Shaping a minibinder for an aromatic ring hydroxylase

How does a helical protein grip a site where prolines, leucines and aromatic rings lie among acidic side chains and exposed loop backbone? It has to cover greasy surface without stranding polar groups away from water. That is the problem posed to an 87-residue minibinder by our target, an aromatic ring hydroxylase from Candidatus Marsarchaeota.

Target sequence: MDSQALTPEKEKLKQKIIEALKNCYDPEIPINIVDLGLVYDININENNEVFLRIGLTAPGCPVGYLLEEEVIQEVSKIPEVKSVQVEIARTPAWTPDRMSEEAKRQLGLL

Starting binder: SELDDEERRYLRQRGDPIRRDPRGYIAELLESAPFWNRVIREYSPSPEKVRRFERIQRDFLRRLRRARTPEEVMAAIIREMRALRAQ

The predicted pose of the binder on its target:
Amino acid sequence: MDSQALTPEKEKLKQKIIEALKNCYDPEIPINIVDLGLVYDININENNEVFLRIGLTAPGCPVGYLLEEEVIQEVSKIPEVKSVQVEIARTPAWTPDRMSEEAKRQLGLL
Amino acid sequence: SELDDEERRYLRQRGDPIRRDPRGYIAELLESAPFWNRVIREYSPSPEKVRRFERIQRDFLRRLRRARTPEEVMAAIIREMRALRAQ
């Protein structure tokens, strides 16, 4: 079994997870965490247990635990998902280069 | 005046926190403004885009400081979202 390739079903689940994560917003700038480039990793094992690494834009904002809770709540709504674990990633540091083209345009970075 | 899908999603996630403590929410938004200002000044390709962001941000922060109700806080945020997306 190729452990790097997702089956069509897991790829579809990954897309559902990405869509759910668009409901999660940075509290300081009203742009969702997918467009901000804060979703560092999405891993789905054979049992549909989901492991997420989520970055933070800035040190000194105490919202990391709130974001973790919101992410878990949104992804857990997906019926196929058995469980969700979220790591708030301290590395690599977030930079604006991670933002989507649309988010960059909104902020004047293009 | 009619909300679009992104505006509804934002308010669905943040409406209750804003209603519970609008002053605390405003304080967090004001506290984060210098970070985003530094990001835009450091990474933007042009002074004109920096000035545009700074005008949007100034208007937003002024409206937040004047807001007295959760509805006024939410209206200010929606106005900022629309201004950012307009170009």
């Amino acid at each position: 079994m190729d452990s790097q390739a997702l089956t069509p079903e897991k790829e579809k689940l990954k897309q559902k997870i990405i869509e759910a994560l668009k409901n999660c917003y940075d509290p300081e700038i009203p742009i969702n965490i997918v467009d901000l480039g804060l979703v560092y990793d999405i891993n789905i094992n054979e049992n549909n247990e989901v492991f997420l690494r989520i970055g933070l834009t800035a040190p000194g904002c105490p919202v990391g635990y709130l974001l973790e809770e919101e992410v878990i709540q949104e992804v857990s709504k997906i019926p196929e998902v058995k469980s969700v674990q979220v790591e708030i990633a301290r590395t690599p540091a977030w930079t604006p280069d991670r933002m989507s083209e649309e988010a960059k345009r909104q902020l004047g970075l293009l | 005046s009619e909300l679009d899908d992104e505006e509804r999603r934002y308010l669905r996630q943040r409406g209750d926190p804003i209603r519970r403590d609008p002053r605390g929410y405003i304080a967090e938004l004001l506290e984060s403004a210098p970070f985003w200002n530094r990001v835009i000044r450091e990474y933007s390709p042009s002074p004109e885009k920096v000035r545009r962001f700074e005008r949007i941000q100034r208007d937003f922060l002024r409206r937040l400081r004047r807001a007295r109700t959760p509805e006024e806080v939410m209206a200010a945020i929606i106005r900022e979202m629309r201004a950012l997306r307009a170009q």

All structures and effects on binding here are computational judgments of a predicted interface, not measurements. Each trial mutates the parent sequence, meaning the best binder so far, and mutations carry forward only where stated.

Problem 1. Binder F35 rests on target T57, A58 and W94, S44 hydrogen-bonds to target G108's backbone, and E80 touches target P30. Is F35M/S44N/E80L a good or bad idea for binding?

Solution. Bad; predicted binding drops sharply. The variant cannot be placed reliably, so contacts cannot explain the loss.

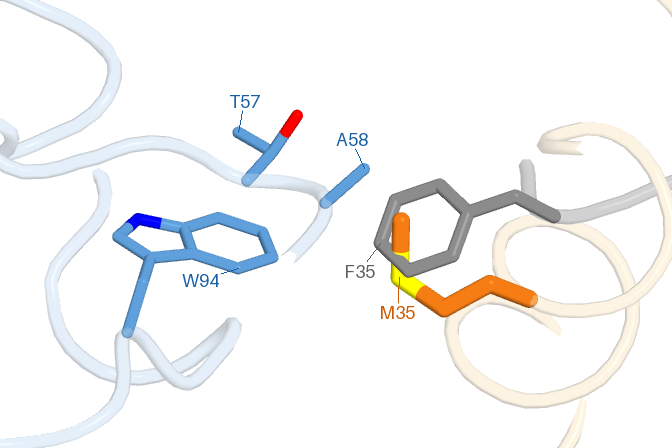
F35M beside target T57, A58 and W94, with the old side chain gray, the new one orange and target residues blue. Dashes in these pictures mark polar contacts in a single prediction; only those that persist from model to model count as bonds in the text.

Problem 2. Binder R9 grazes target N23 and Y25, while K49 meets target G108 and hydrogen-bonds to L110's backbone. How does R9Q/K49Y compare with the parent sequence?

Solution. Its predicted affinity falls short. Q9 settles against target N23 and Y25 and hydrogen-bonds to E74, while Y49 bonds to target L107's backbone. Losing the hold on target L110 may outweigh these gains.

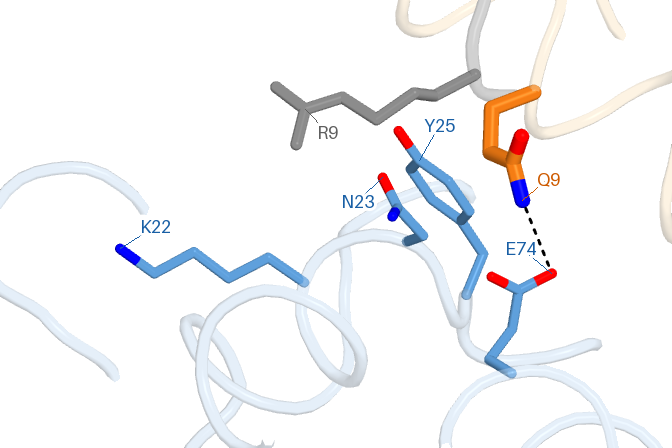
R9Q near target N23, Y25 and E74.

Problem 3. Binder W36, in helix 2, contacts target I29, T57, W94 and L107. Does W36F bind less well?

Solution. Yes, less well, as modelled. F36 keeps those partners, but neighboring binder F35 loses target T57 and W94, so the cost may be indirect.

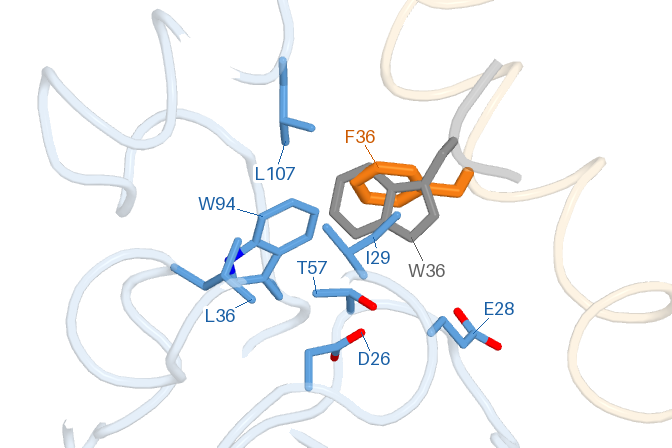
W36F among target I29, T57, W94 and L107.

Problem 4. Binder R9 skims target N23 and Y25, and L84, in helix 4, lies against target P30 and L107. Does R9A/L84E improve affinity?

Solution. No, predicted affinity drops steeply, and no dependable pose emerges. A charge on nonpolar surface is a plausible cause, though R9A may contribute.

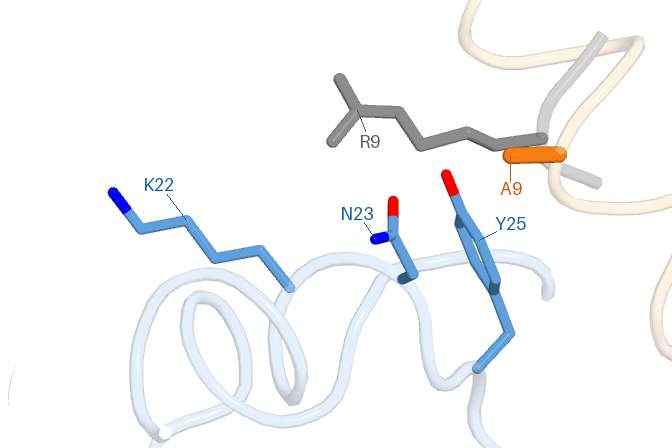
R9A near target K22, N23 and Y25.

Problem 5. Binder R14 touches target P27, hydrogen-bonds to Y25's backbone and forms a salt bridge with E70. Binder L29 meets target E28, and I40 meets target L107 and L109. Would R14Y/L29Y/I40V make a stronger or weaker binder?

Solution. Stronger, by prediction, and it becomes the parent sequence. Y14 keeps the backbone bond and lies along target Y25, D26 and P27. Y29 still meets target E28, while V40 retains only target L109. The Y14 ring may cover the loop better, but its effect is not isolated.

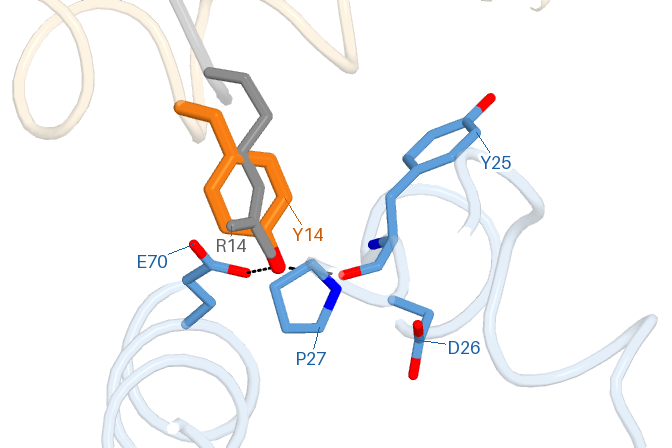
R14Y with target Y25, D26, P27 and E70.

Problem 6. Binder Y29, in helix 2, leans on target E28. Is Y29N a good idea or a bad one?

Solution. Good; predicted affinity rises, and N29 carries forward. It only brushes target P27 and E28, suggesting that the bulky tyrosine is a burden here.

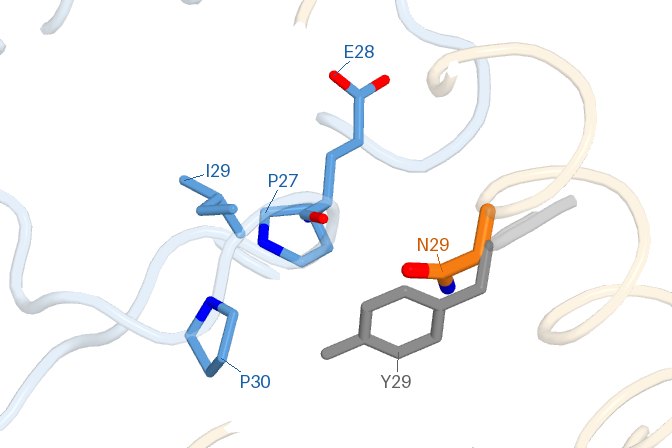
Y29N beside target P27, E28, I29 and P30.

Problem 7. Binder F35 sits on target T57, A58 and W94, and Y43 on target P96 and L109. How does F35L/Y43F measure up to the parent sequence?

Solution. It falls far short in predicted affinity. F43 keeps both partners, but L35 scarcely reaches target T57, making the lost ring at 35 the likelier cause.

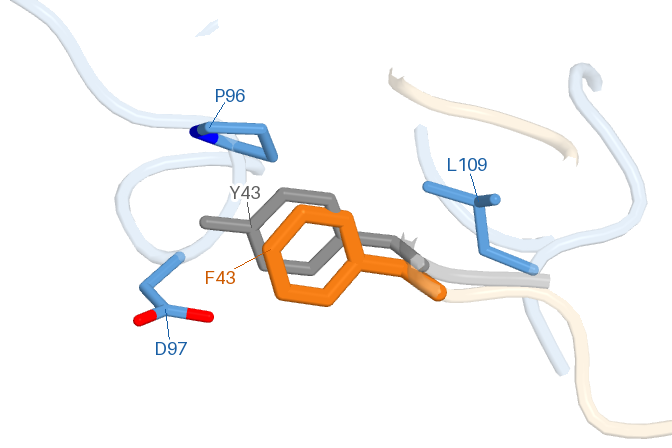
Y43F near target P96, D97 and L109.

Problem 8. Binder Y10 contacts target Y25 and P30, and F35 covers target T57, A58 and W94. Binder R85 touches target Q106 and makes a backbone hydrogen bond to R105. Does Y10M/F35Y/R85H bind less well?

Solution. Yes, far less well in the prediction. M10 keeps its partners, and H85 hydrogen-bonds to target Q106. Y35 bonds to target T57's backbone but loses W94. Its hydroxyl may displace the ring, although any of the mutations could matter.

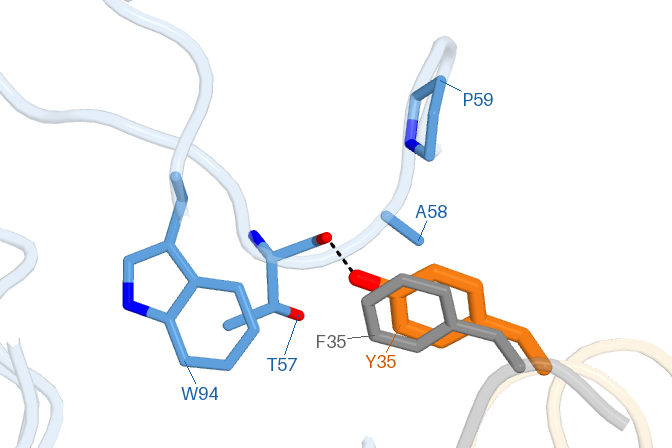
F35Y with target T57, A58, P59 and W94.

Problem 9. Binder R66, in helix 3, has no lasting target contact. Does R66A improve affinity?

Solution. No, computed affinity is about steady. A66 also makes no contact, which probably explains the indifference.

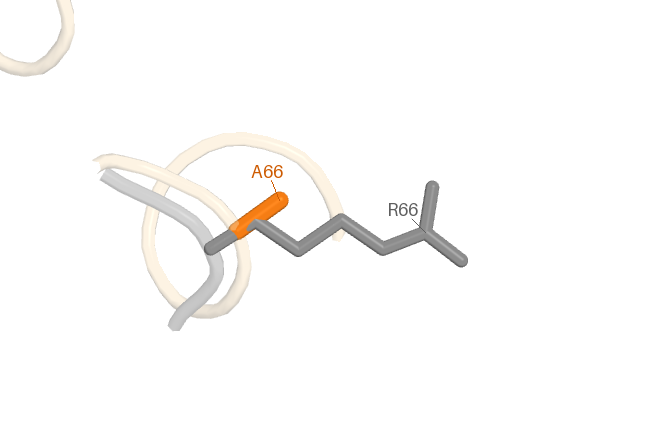
R66A, with no target residue close enough to draw.

Problem 10. Binder Y10 lies against target Y25 and P30, while K49 holds target G108 and L110. Would you call Y10R/K49M stronger or weaker?

Solution. Much weaker, as modelled. The binder adopts a different pose, with R10 on target Y65 and M49 just reaching target P30. One or both original residues probably help set its orientation.

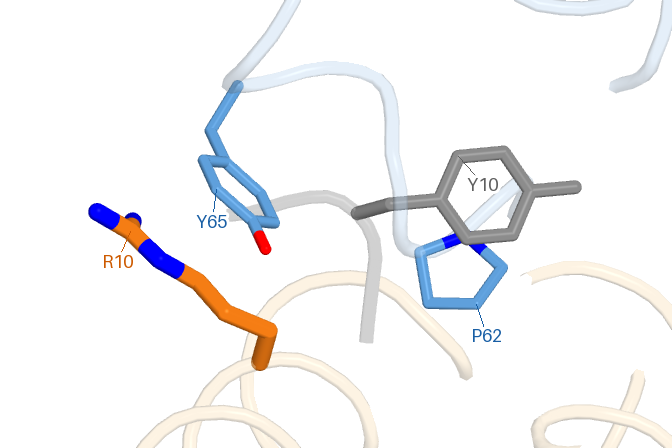
Y10R near target P62 and Y65, with the old binder laid onto the new pose.

Problem 11. Binder R12 forms salt bridges with target E70 and E74, near K77. Binder Q13 touches target C24, Y25 and E70, bonding to Y25's backbone, and binder Q87 bonds to target Q106's backbone. Is R12V/Q13L/Q87R a good or bad idea?

Solution. Bad; binding is expected to drop. V12 loses contact, L13 keeps only target E70, and R87 approaches the positive target R105. Lost polar bonds and charge repulsion may both contribute.

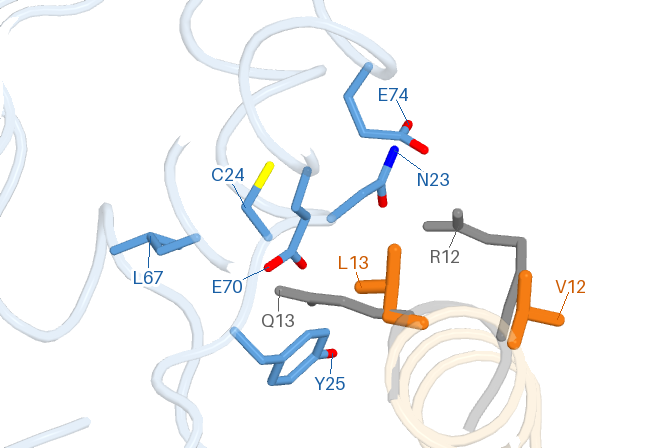
R12V/Q13L with target C24, Y25, E70 and E74.

Problem 12. Binder Y10, in helix 1, contacts target Y25 and P30. How does Y10F compare with the parent sequence?

Solution. The predicted affinities match closely. F10 keeps both partners, suggesting that the hydroxyl is dispensable.

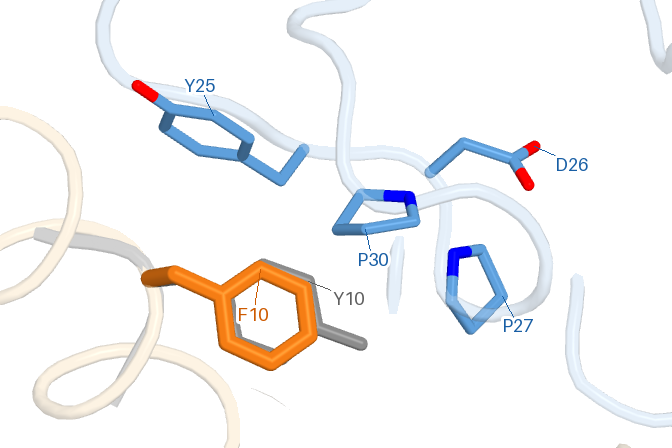
Y10F beside target Y25, P27 and P30.

Problem 13. Binder S32, in helix 2, touches target E28. Does S32A bind less well?

Solution. No, about as well, by prediction. A32 keeps that contact, so a small side chain seems sufficient.

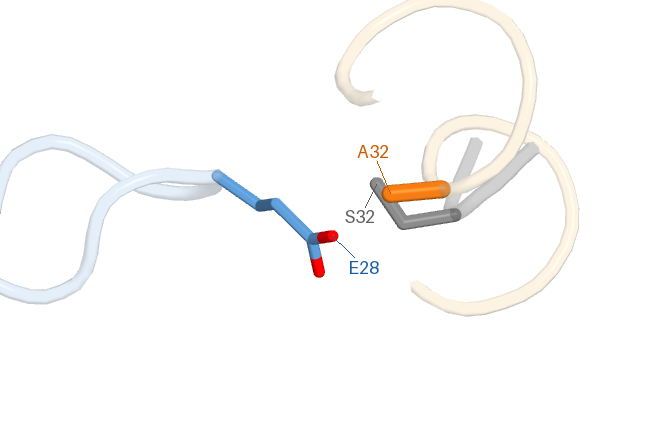
S32A beside target E28.

Problem 14. Binder Q13 hydrogen-bonds to target Y25's backbone and touches C24 and E70, while binder F53, in helix 3, meets target L107. Does Q13I/F53I improve affinity?

Solution. No, predicted affinity falls sharply. I13 touches target Y25 and E70 without the hydrogen bond, and I53 meets target L107 and G108. Binder F35 also loses target W94, so the disturbance may spread across the interface.

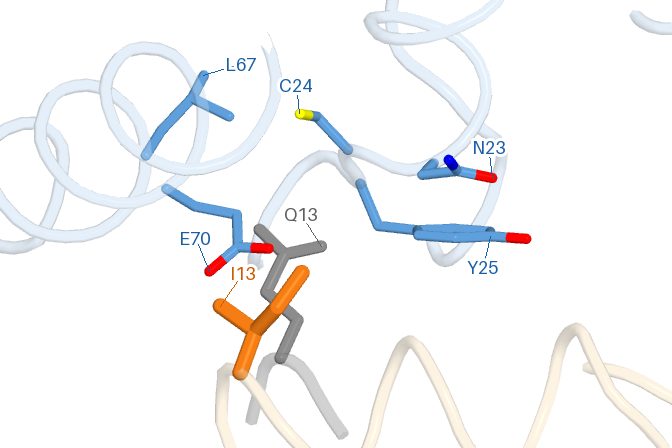
Q13I near target C24, Y25 and E70.

Problem 15. Binder N29 grazes target P27 and E28, and E80, in helix 4, rests on target P30. Would N29L/E80F be stronger or weaker?

Solution. Stronger, as computed, and both mutations carry forward. L29 meets target E28, F80 covers target I29 and P30, and binder Y10 gains contact with target P27. A ring probably suits this nonpolar patch better than a carboxylate, though L29 may share the credit.

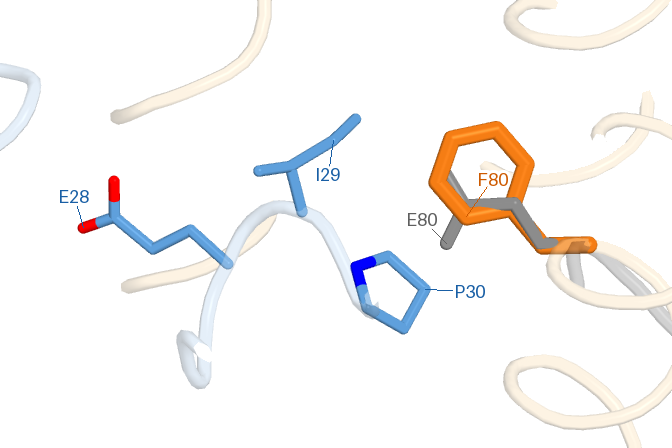
E80F with target E28, I29 and P30.

Problem 16. Binder R9 now hydrogen-bonds to target N23 and touches Y25. Binder L29 meets target E28, and F53 skims target L107. Is R9D/L29P/F53R a good or bad idea?

Solution. Bad; predicted binding drops greatly, leaving no trustworthy pose to inspect. Proline may disrupt helix 2, and the altered charges could also hurt.

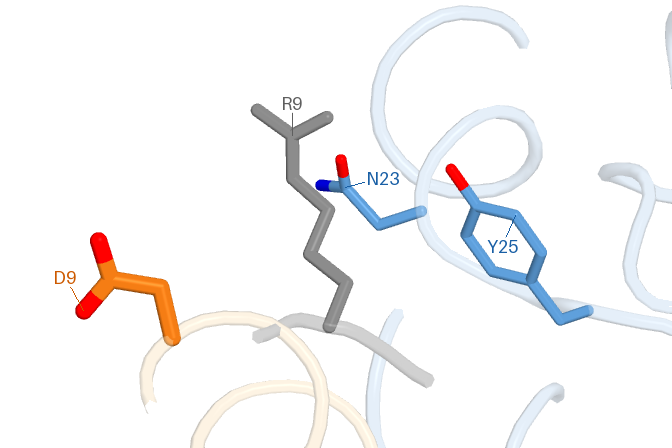
R9D near target N23 and Y25, with the variant laid onto the earlier design's pose.

Problem 17. Binder W36 touches target I29, T57, W94 and L107. How does W36L compare with the parent sequence?

Solution. It is a close match in predicted affinity and is not kept. L36 retains only target I29, while binder L84 picks up target L107, perhaps compensating. Contacts do not fully explain why leucine is tolerated when phenylalanine, in a different parent sequence, is not.

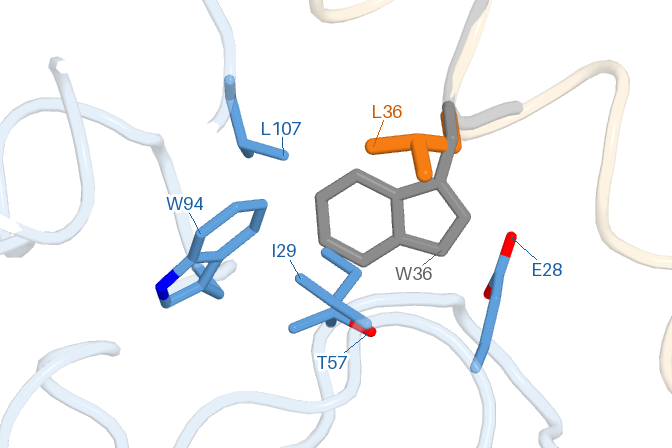
W36L among target I29, T57, W94 and L107.

The best design comes from trial 15. It differs from the start by R14Y/I40V/E80F and is predicted to bind far better, with a confidently modelled interface.

Final binder: SELDDEERRYLRQYGDPIRRDPRGYIAELLESAPFWNRVVREYSPSPEKVRRFERIQRDFLRRLRRARTPEEVMAAIIRFMRALRAQ

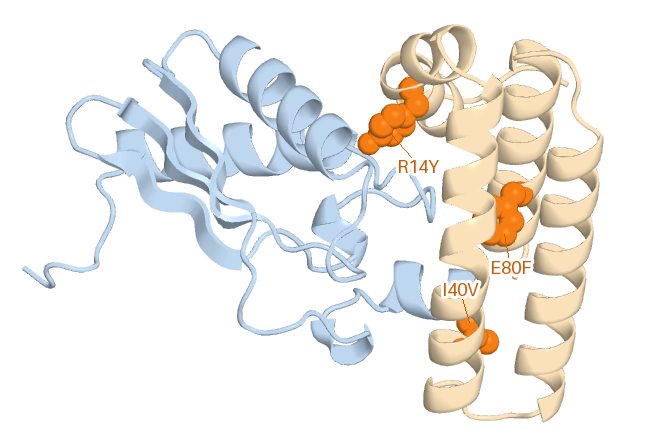
The final complex, with the target pale blue, the binder pale orange and side chains that differ from the start as orange spheres.

What, then, does this target want? The predictions favor aromatic binder residues at 10, 14 and 80 around the target loop from Y25 to P30, although Y14 and F80 are tested only alongside other mutations. They also favor keeping binder F35 against target T57, A58 and W94, a nonpolar L84, and the polar bonds of binder R12, Q13 and K49, again on evidence from combined mutations.

Single mutations suggest that the binder tolerates phenylalanine at 10, alanine at 32 or 66, and leucine at 36. The predictions argue against tyrosine at 29 and phenylalanine at 36 and, less certainly, against a charge at 10 or 84 or a proline at 29.